The target is the YtkA-like domain-containing protein from Bacillales.

Target sequence: MKKIAGFVLLAGILLTGCGSDNDWVANVQAPAQYIGEQELPITIEIKEQGQPVTGLQVKAQFEMKKMDHGKVEAMFTDGGNGTYTGKVKLPMGGEWLVNVNMSNGKRTEEQTLQFKTERVEAK

Starting nanobody, numbered sequentially rather than by an antibody scheme: QVQLVESGGGLVQAGGSLRLSCAASGRTGRLAAMGWFRQAPGKEREFVAAIDLFFGTTYYADSVKGRFTISRDNAKNTVYLQMNSLKPEDTAVYYCAAGRRGRFYLEDPESYNYWGQGTQVTVSS

Structure prediction before any mutation:
């Protein structure tokens, strides 16, 4: 009788909610590399208590972490599954801060995220 | 750190119109929304209208939908409330309010950090 060696790490942290609504939690995904003249596709995944949140208006402002080159702004389109997609033309690679603004018309939230990308030349 | 200055209140006959203005000054770069609340004698303050300064989305109380329009100046930091087809029950002190970015509920007065002094609107029959 072959036993599957598995151990379950239970994180015993109980989160006690204190508000009427839970936070929208955003995560950003970007390609690690992009070709300098092309728009970079960005994905923002939004969840509430681990469940996808659909139907939001999503706009993000991009700025470099170490340099002031102003802000680049993009609107994001809901794919219908809590995954929001947009395209942005960045002047250079590096570390980027992404200020994500989310709204359902009555409620808005803001979250700052980060990603890193490298600008490469076309082969 | 934000100052709100309202103007445009007054006396008007039922069926008439007024336009309220609210100018925000100071550290306005982190404002998420601006809106209008009103308080009639003997009643609690109630939500009227708000505009999300980031998305431009407007939201109205059911009692004013189709009669009132909230808008903002292209220069931003100033909002207007166009009030048409006014009724005696619209008589109240109208307060401008603004709130900072973060978790924000447009119709909830507790989301708003800054308040104007109020302007009286009186609608006579």
């Amino acid at each position: 009788m072959k036993k599957i060696a598995g151990f379950v790490l239970l994180a015993g942290i109980l989160l006690t909610g204190c508000g009427s609504d839970n936070d929208w939690v955003a995560n950003v995904q970007a390609p690690a590399q992009y070709i300098g003249e092309q728009e970079l596709p960005i994905t923002i995944e939004i969840k509430e208590q681990g469940q996808p949140v659909t139907g939001l208006q999503v706009k993000a402002q991009f700025e470099m972490k170490k340099m002031d080159h102003g802000k680049v702004e993009a609107m994001f389109t809901d794919g219908g599954n809590g995954t929001y997609t947009g395209k942005v033309k960045l002047p250079m690679g590096g570390e980027w801060l992404v200020n994500v603004n989310m709204s359902n018309g009555k409620r808005t939230e803001e979250q700052t995220l980060q990603f890193k990308t490298e600008r490469v030349e076309a082969k | 750190q934000v100052q709100l200055v309202e103007s445009g209140g007054g006396l008007v006959q039922a069926g008439g119109s007024l336009r309220l203005s609210c100018a925000a000054s100071g550290r306005t770069g982190r404002l998420a929304a601006m809106g209008w609340f009103r308080q009639a004698p003997g009643k609690e303050r109630e939500f009227v209208a708000a505009i999300d300064l980031f998305f431009g989305t407007t939201y109205y109380a059911d009692s004013v939908k189709g009669r009132f329009t909230i808008s903002r100046d292209n220069a931003k930091n100033t909002v207007y409330l166009q009030m048409n087809s006014l009724k005696p029950e619209d008589t109240a002190v109208y307060y401008c309010a603004a709130g900072r970015r973060g978790r924000f509920y447009l119709e909830d007065p507790e989301s708003y950090n800054y308040w104007g002094q109020g302007t009286q609107v009186t609608v006579s029959s």

All structures and binding effects described here were computed, and none was measured.

## Design 1: Y59W

Y59W, in the binder's CDR2, was predicted to be neutral. Tyrosine had contacted and hydrogen-bonded to target K106. Tryptophan kept only the packing, suggesting that the bond contributed little.

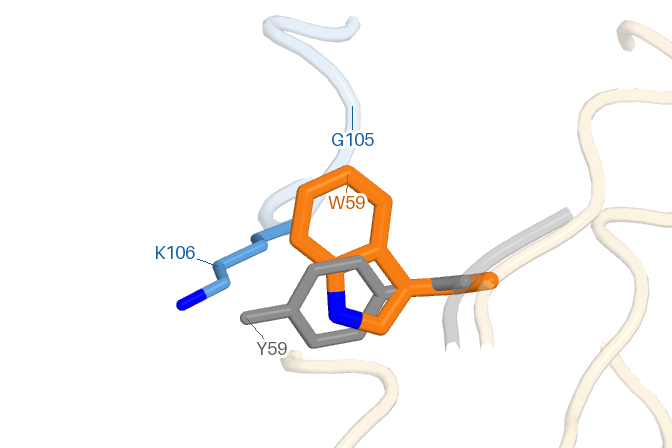
Y59W beside target G105 and K106, with the old side chain gray, the new one orange and target residues blue. The close-ups each come from a single predicted structure, whose polar contacts are dashed; only those that persist from model to model count as bonds in the text.

## Design 2: R103D

The CDR3 substitution R103D scored far below the incumbent. Arginine had formed salt bridges with target D23 and E109, despite lying near target R107. The variant could not be placed reliably, so repulsion from those acids was only a possible explanation in this background.

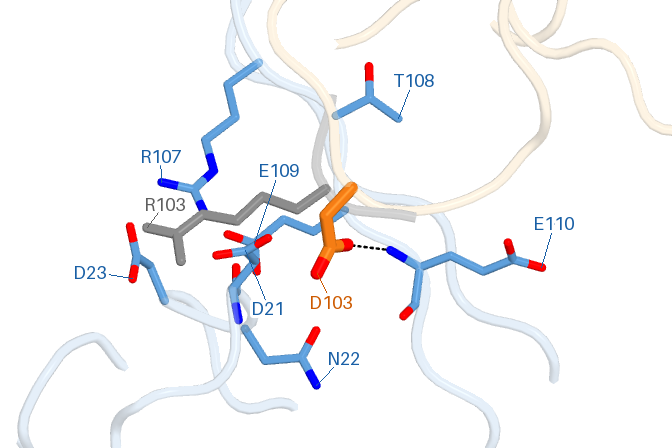
R103D with target D21–D23 and R107–E110.

## Design 3: L106E

L106E, also in CDR3, was predicted to bind much more weakly. Leucine had rested against target K106, with a hydrogen bond between their backbones. No dependable pose emerged for glutamate; a charge may have suited this packing site poorly, even beside a lysine.

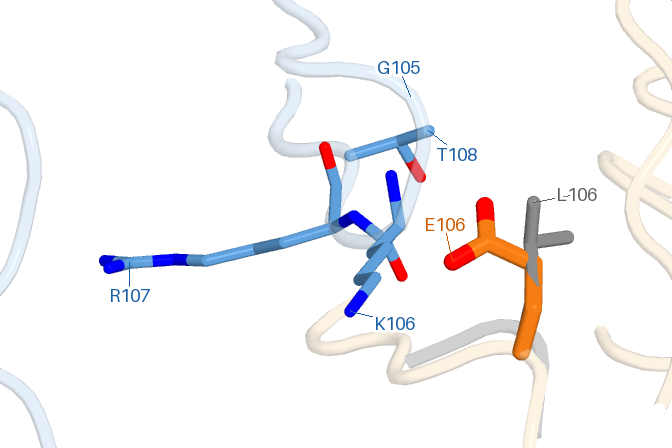
L106E laid onto the earlier design's pose, with target G105–T108.

## Design 4: Y59F

Y59F scored level with the incumbent. Removing the hydroxyl eliminated the hydrogen bond to target K106 but preserved the ring contact, again suggesting that the bond was dispensable.

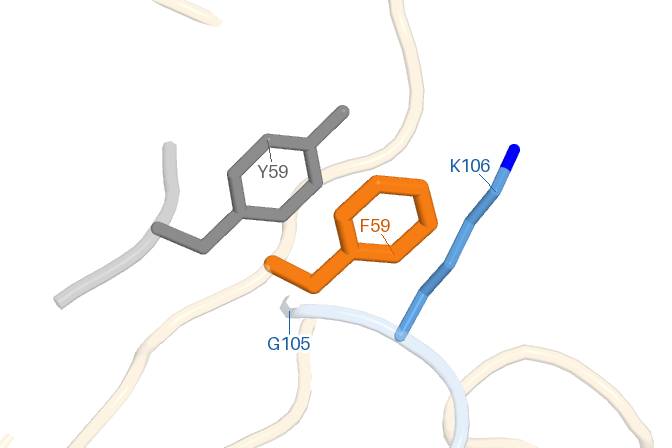
Y59F beside target G105 and K106.

## Design 5: F54Y

Predicted binding was essentially unchanged by F54Y in CDR2. Both residues made a backbone hydrogen bond to target K59 and lay against target K59 and N101. Tyrosine exchanged contact with target Q61 for a hydrogen bond to target E73, without evident benefit.

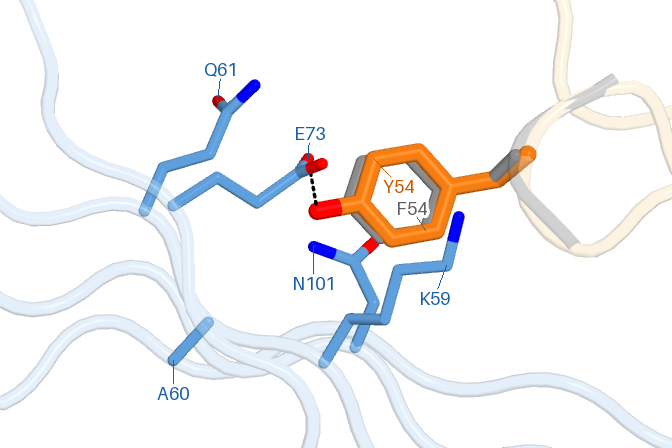
F54Y with target K59, A60, Q61, E73 and N101.

## Design 6: R101K

R101K, in CDR3, was predicted to be neutral. Lysine retained arginine's packing against target E110 but not its salt bridge, which therefore seemed to matter little.

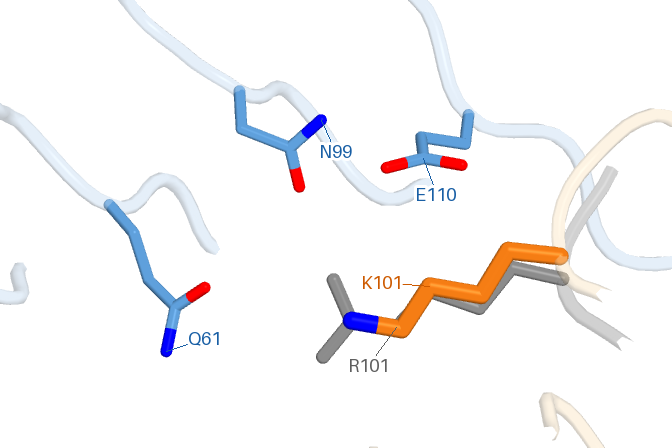
R101K with target Q61, N99 and E110.

## Design 7: R103L

R103L was predicted to bind more weakly. Leucine touched target R107 and E109 but could not reproduce arginine's salt bridges to target D23 and E109. Nonpolar contact was apparently a poor replacement in this charged patch.

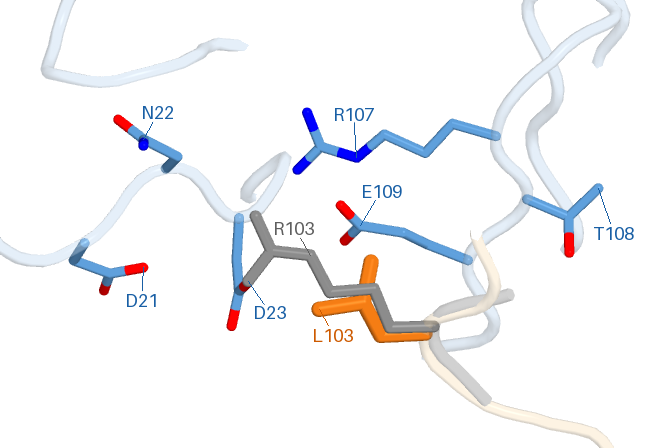
R103L with target D21–D23 and R107–E109.

## Design 8: F104V

F104V, in CDR3, scored above the incumbent and replaced it. Valine kept phenylalanine's backbone pairing with target T108 and added packing against that residue. Binder D52 gained a hydrogen bond to target T108, and binder G102 paired with the backbone of target E110. Binder R30 lost its salt bridge to target E110, and binder F54 its packing against target K59. The smaller, β-branched side chain may have let CDR3 settle closer along the target strand.

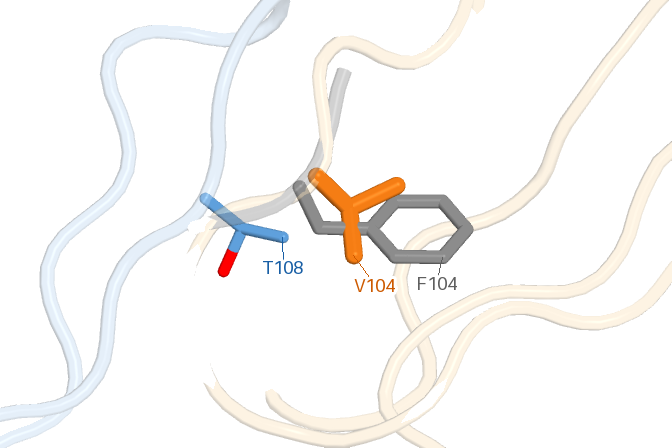
F104V beside target T108.

## Design 9: G102S

On the F104V background, G102S in CDR3 was predicted to be deleterious. The backbone hydrogen bond to target E110 survived, so the contacts did not explain the decline. The loop may have needed glycine's conformational freedom.

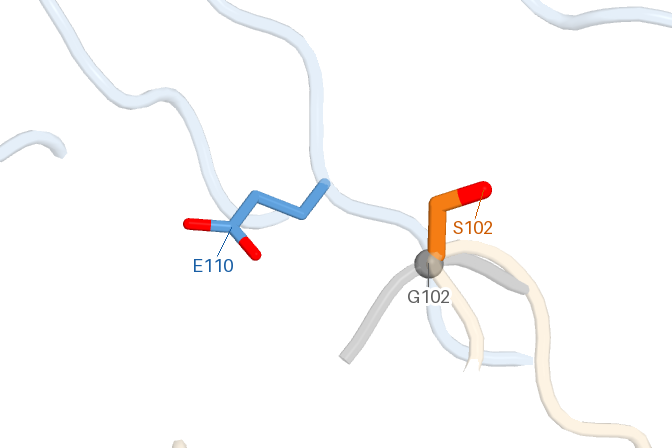
G102S beside target E110.

## Design 10: Y59T

Y59T made no appreciable difference to predicted binding. Tyrosine had leaned against target K106, whereas threonine only grazed target G105 and K106, and binder T57 gained contact with target G105. Even the aromatic ring appeared optional.

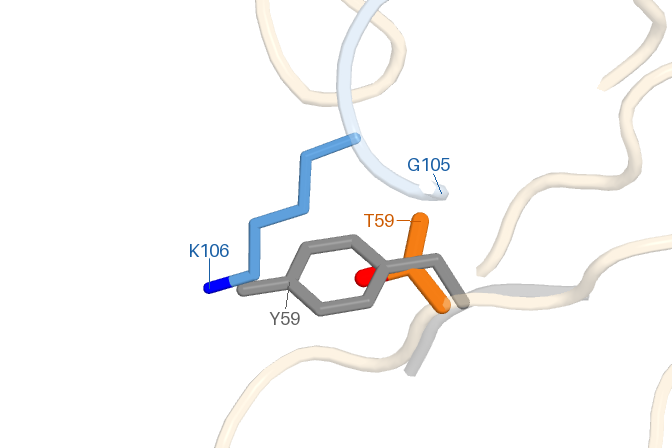
Y59T beside target G105 and K106.

## Design 11: D52T

The CDR2 substitution D52T was predicted to be strongly deleterious. Aspartate had hydrogen-bonded to target T108, and the variant yielded no trustworthy complex. Threonine, though polar, probably lacked the reach or charge to take over that role.

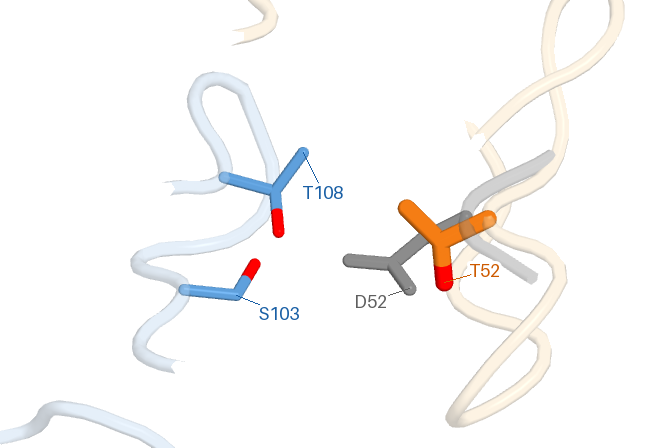
D52T laid onto the earlier design's pose, with target S103 and T108.

## Design 12: V104D

V104D scored far below the incumbent. Valine had both packed against target T108 and paired with its backbone, while the variant's placement was uncertain. Aspartate favors strands poorly and is costly to bury, either of which could have disrupted the pairing.

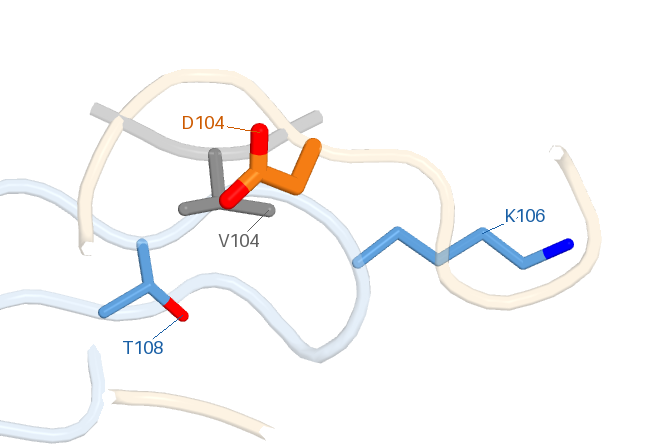
V104D with target K106 and T108.

## Design 13: R103S

Weaker binding was predicted for R103S. Serine kept contact with target E109 but replaced arginine's salt bridge with a hydrogen bond, while binder Y105 gained a hydrogen bond to target R107. These bonds apparently did not make up for the lost ion pair.

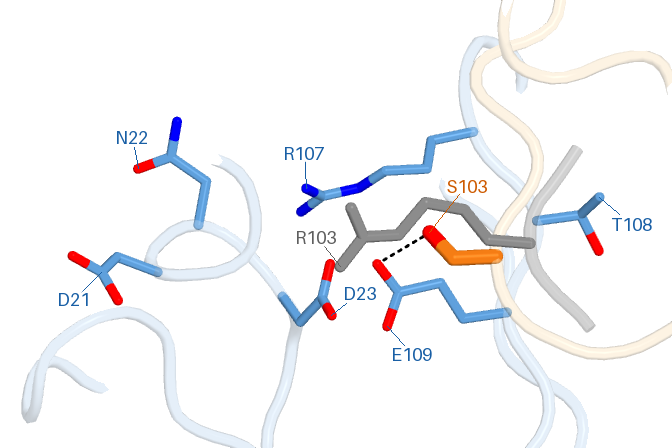
R103S with target D21–D23 and R107–E109.

## Design 14: L106Y

L106Y scored on a par with the incumbent. Tyrosine kept the backbone bond to target K106, spread its packing across target G105–T108 and hydrogen-bonded to target S103. Neighboring contacts shifted: binder T57 lost its hydrogen bond to target Q57, and binder Y59 moved from target K106 to G105. The gains and losses may have canceled.

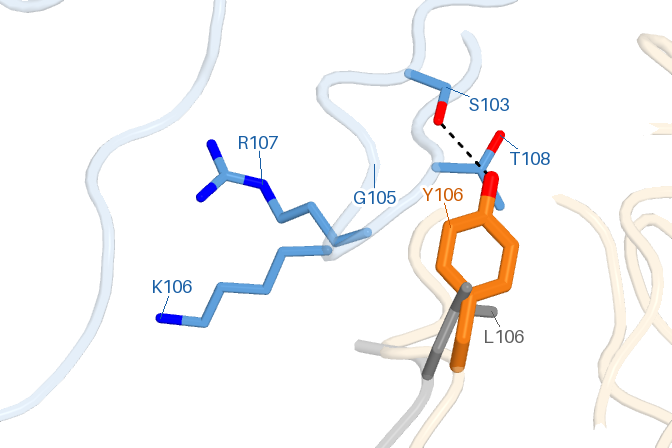
L106Y with target S103 and G105–T108.

## Design 15: F54I

F54I was predicted to bind more tightly and was carried forward with F104V. Isoleucine retained the backbone hydrogen bond to target K59 and the contact with target N101, and restored packing against target K59. A branched aliphatic side chain may have fitted this strand surface better than either aromatic ring.

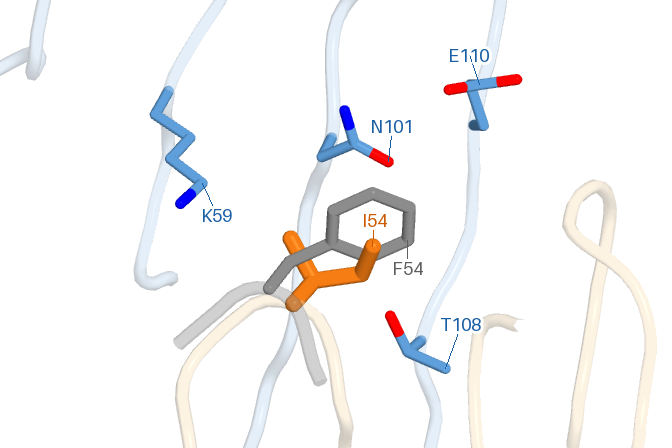
F54I with target K59, N101, T108 and E110.

## Design 16: R103D

On the F54I/F104V background, R103D was predicted to be neutral. Aspartate gave up the salt bridges to target D23 and E109 and now lay near those like charges, but it formed a salt bridge with target R107. Binder Y105 also hydrogen-bonded to target R107. This mixed patch could apparently accept either charge, although the contacts did not explain the contrast with design 2.

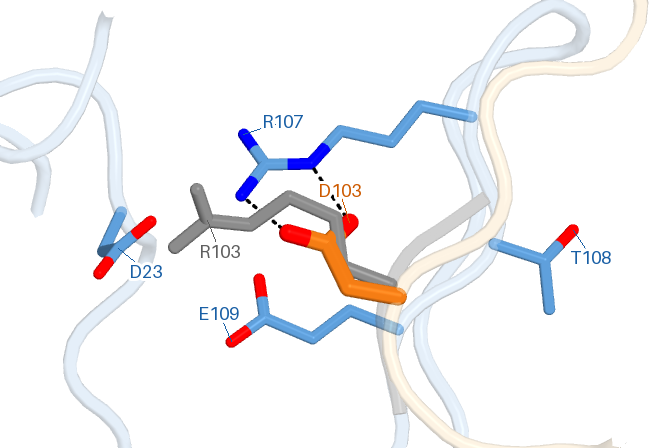
R103D with target D23 and R107–E109.

## Design 17: Y105D

Y105D, in CDR3, scored above the incumbent and was retained. Aspartate preserved tyrosine's packing against target R107 and added a salt bridge to it. Binder R103 gained a hydrogen bond to target N22 and contact with target R107. The new acid may also have eased repulsion between the two arginines.

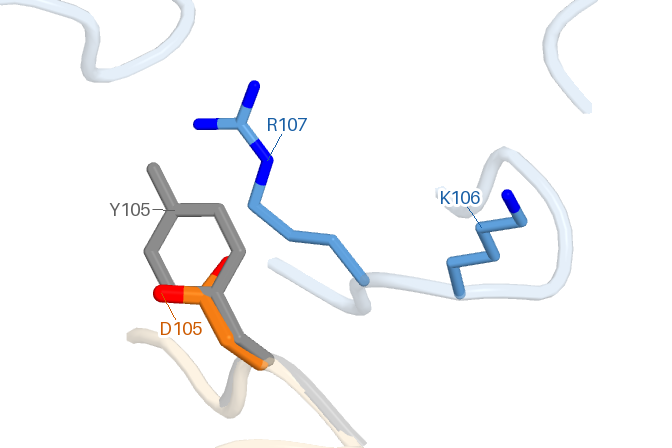
Y105D with target K106 and R107, the old binder laid onto the new pose.

## Final design and target preferences

The best design, F54I/F104V/Y105D, had a confidently modeled interface and was predicted to bind much more tightly than the starting nanobody.

Final sequence: QVQLVESGGGLVQAGGSLRLSCAASGRTGRLAAMGWFRQAPGKEREFVAAIDLIFGTTYYADSVKGRFTISRDNAKNTVYLQMNSLKPEDTAVYYCAAGRRGRVDLEDPESYNYWGQGTQVTVSS

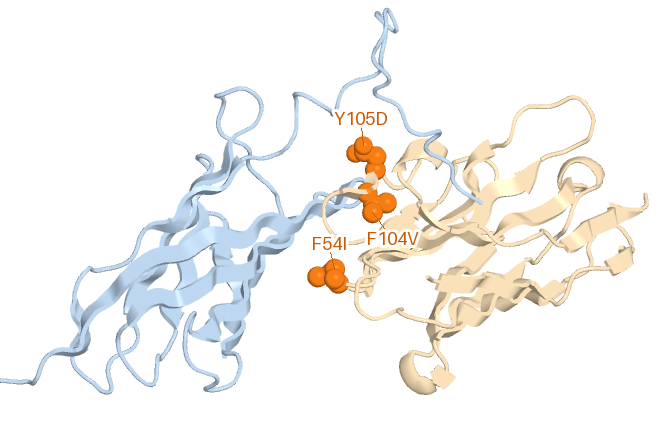
The final complex, with the target pale blue, the binder pale orange and side chains differing from the start as orange spheres.

The predictions favored a CDR3 running along target K106–E110, with binder G102, V104 and L106 pairing with the backbones of target E110, T108 and K106, respectively. In the binder, the preferred residues were glycine at 102, a compact hydrophobe at 104 and an uncharged bulky residue, leucine or tyrosine, at 106. An acid was favored at binder position 105, facing target R107. Arginine was the safest choice at 103, reaching target D23 and E109, whereas aspartate there depended on the background.

In CDR2, the predictions favored D52, hydrogen-bonded to target S103 and T108, and isoleucine at 54, beside target K59 and N101. Binder F55 covered target Q57–K59 and N101–S103 but was never varied, so its importance was untested. Binder position 59 tolerated every replacement tried, and position 101 accepted lysine.

The predictions argued against acids at binder positions 104 and 106, serine at 102, threonine at 52, and leucine or serine at 103. Overall, they favored close fit and well-placed charge over larger side chains or additional contacts alone.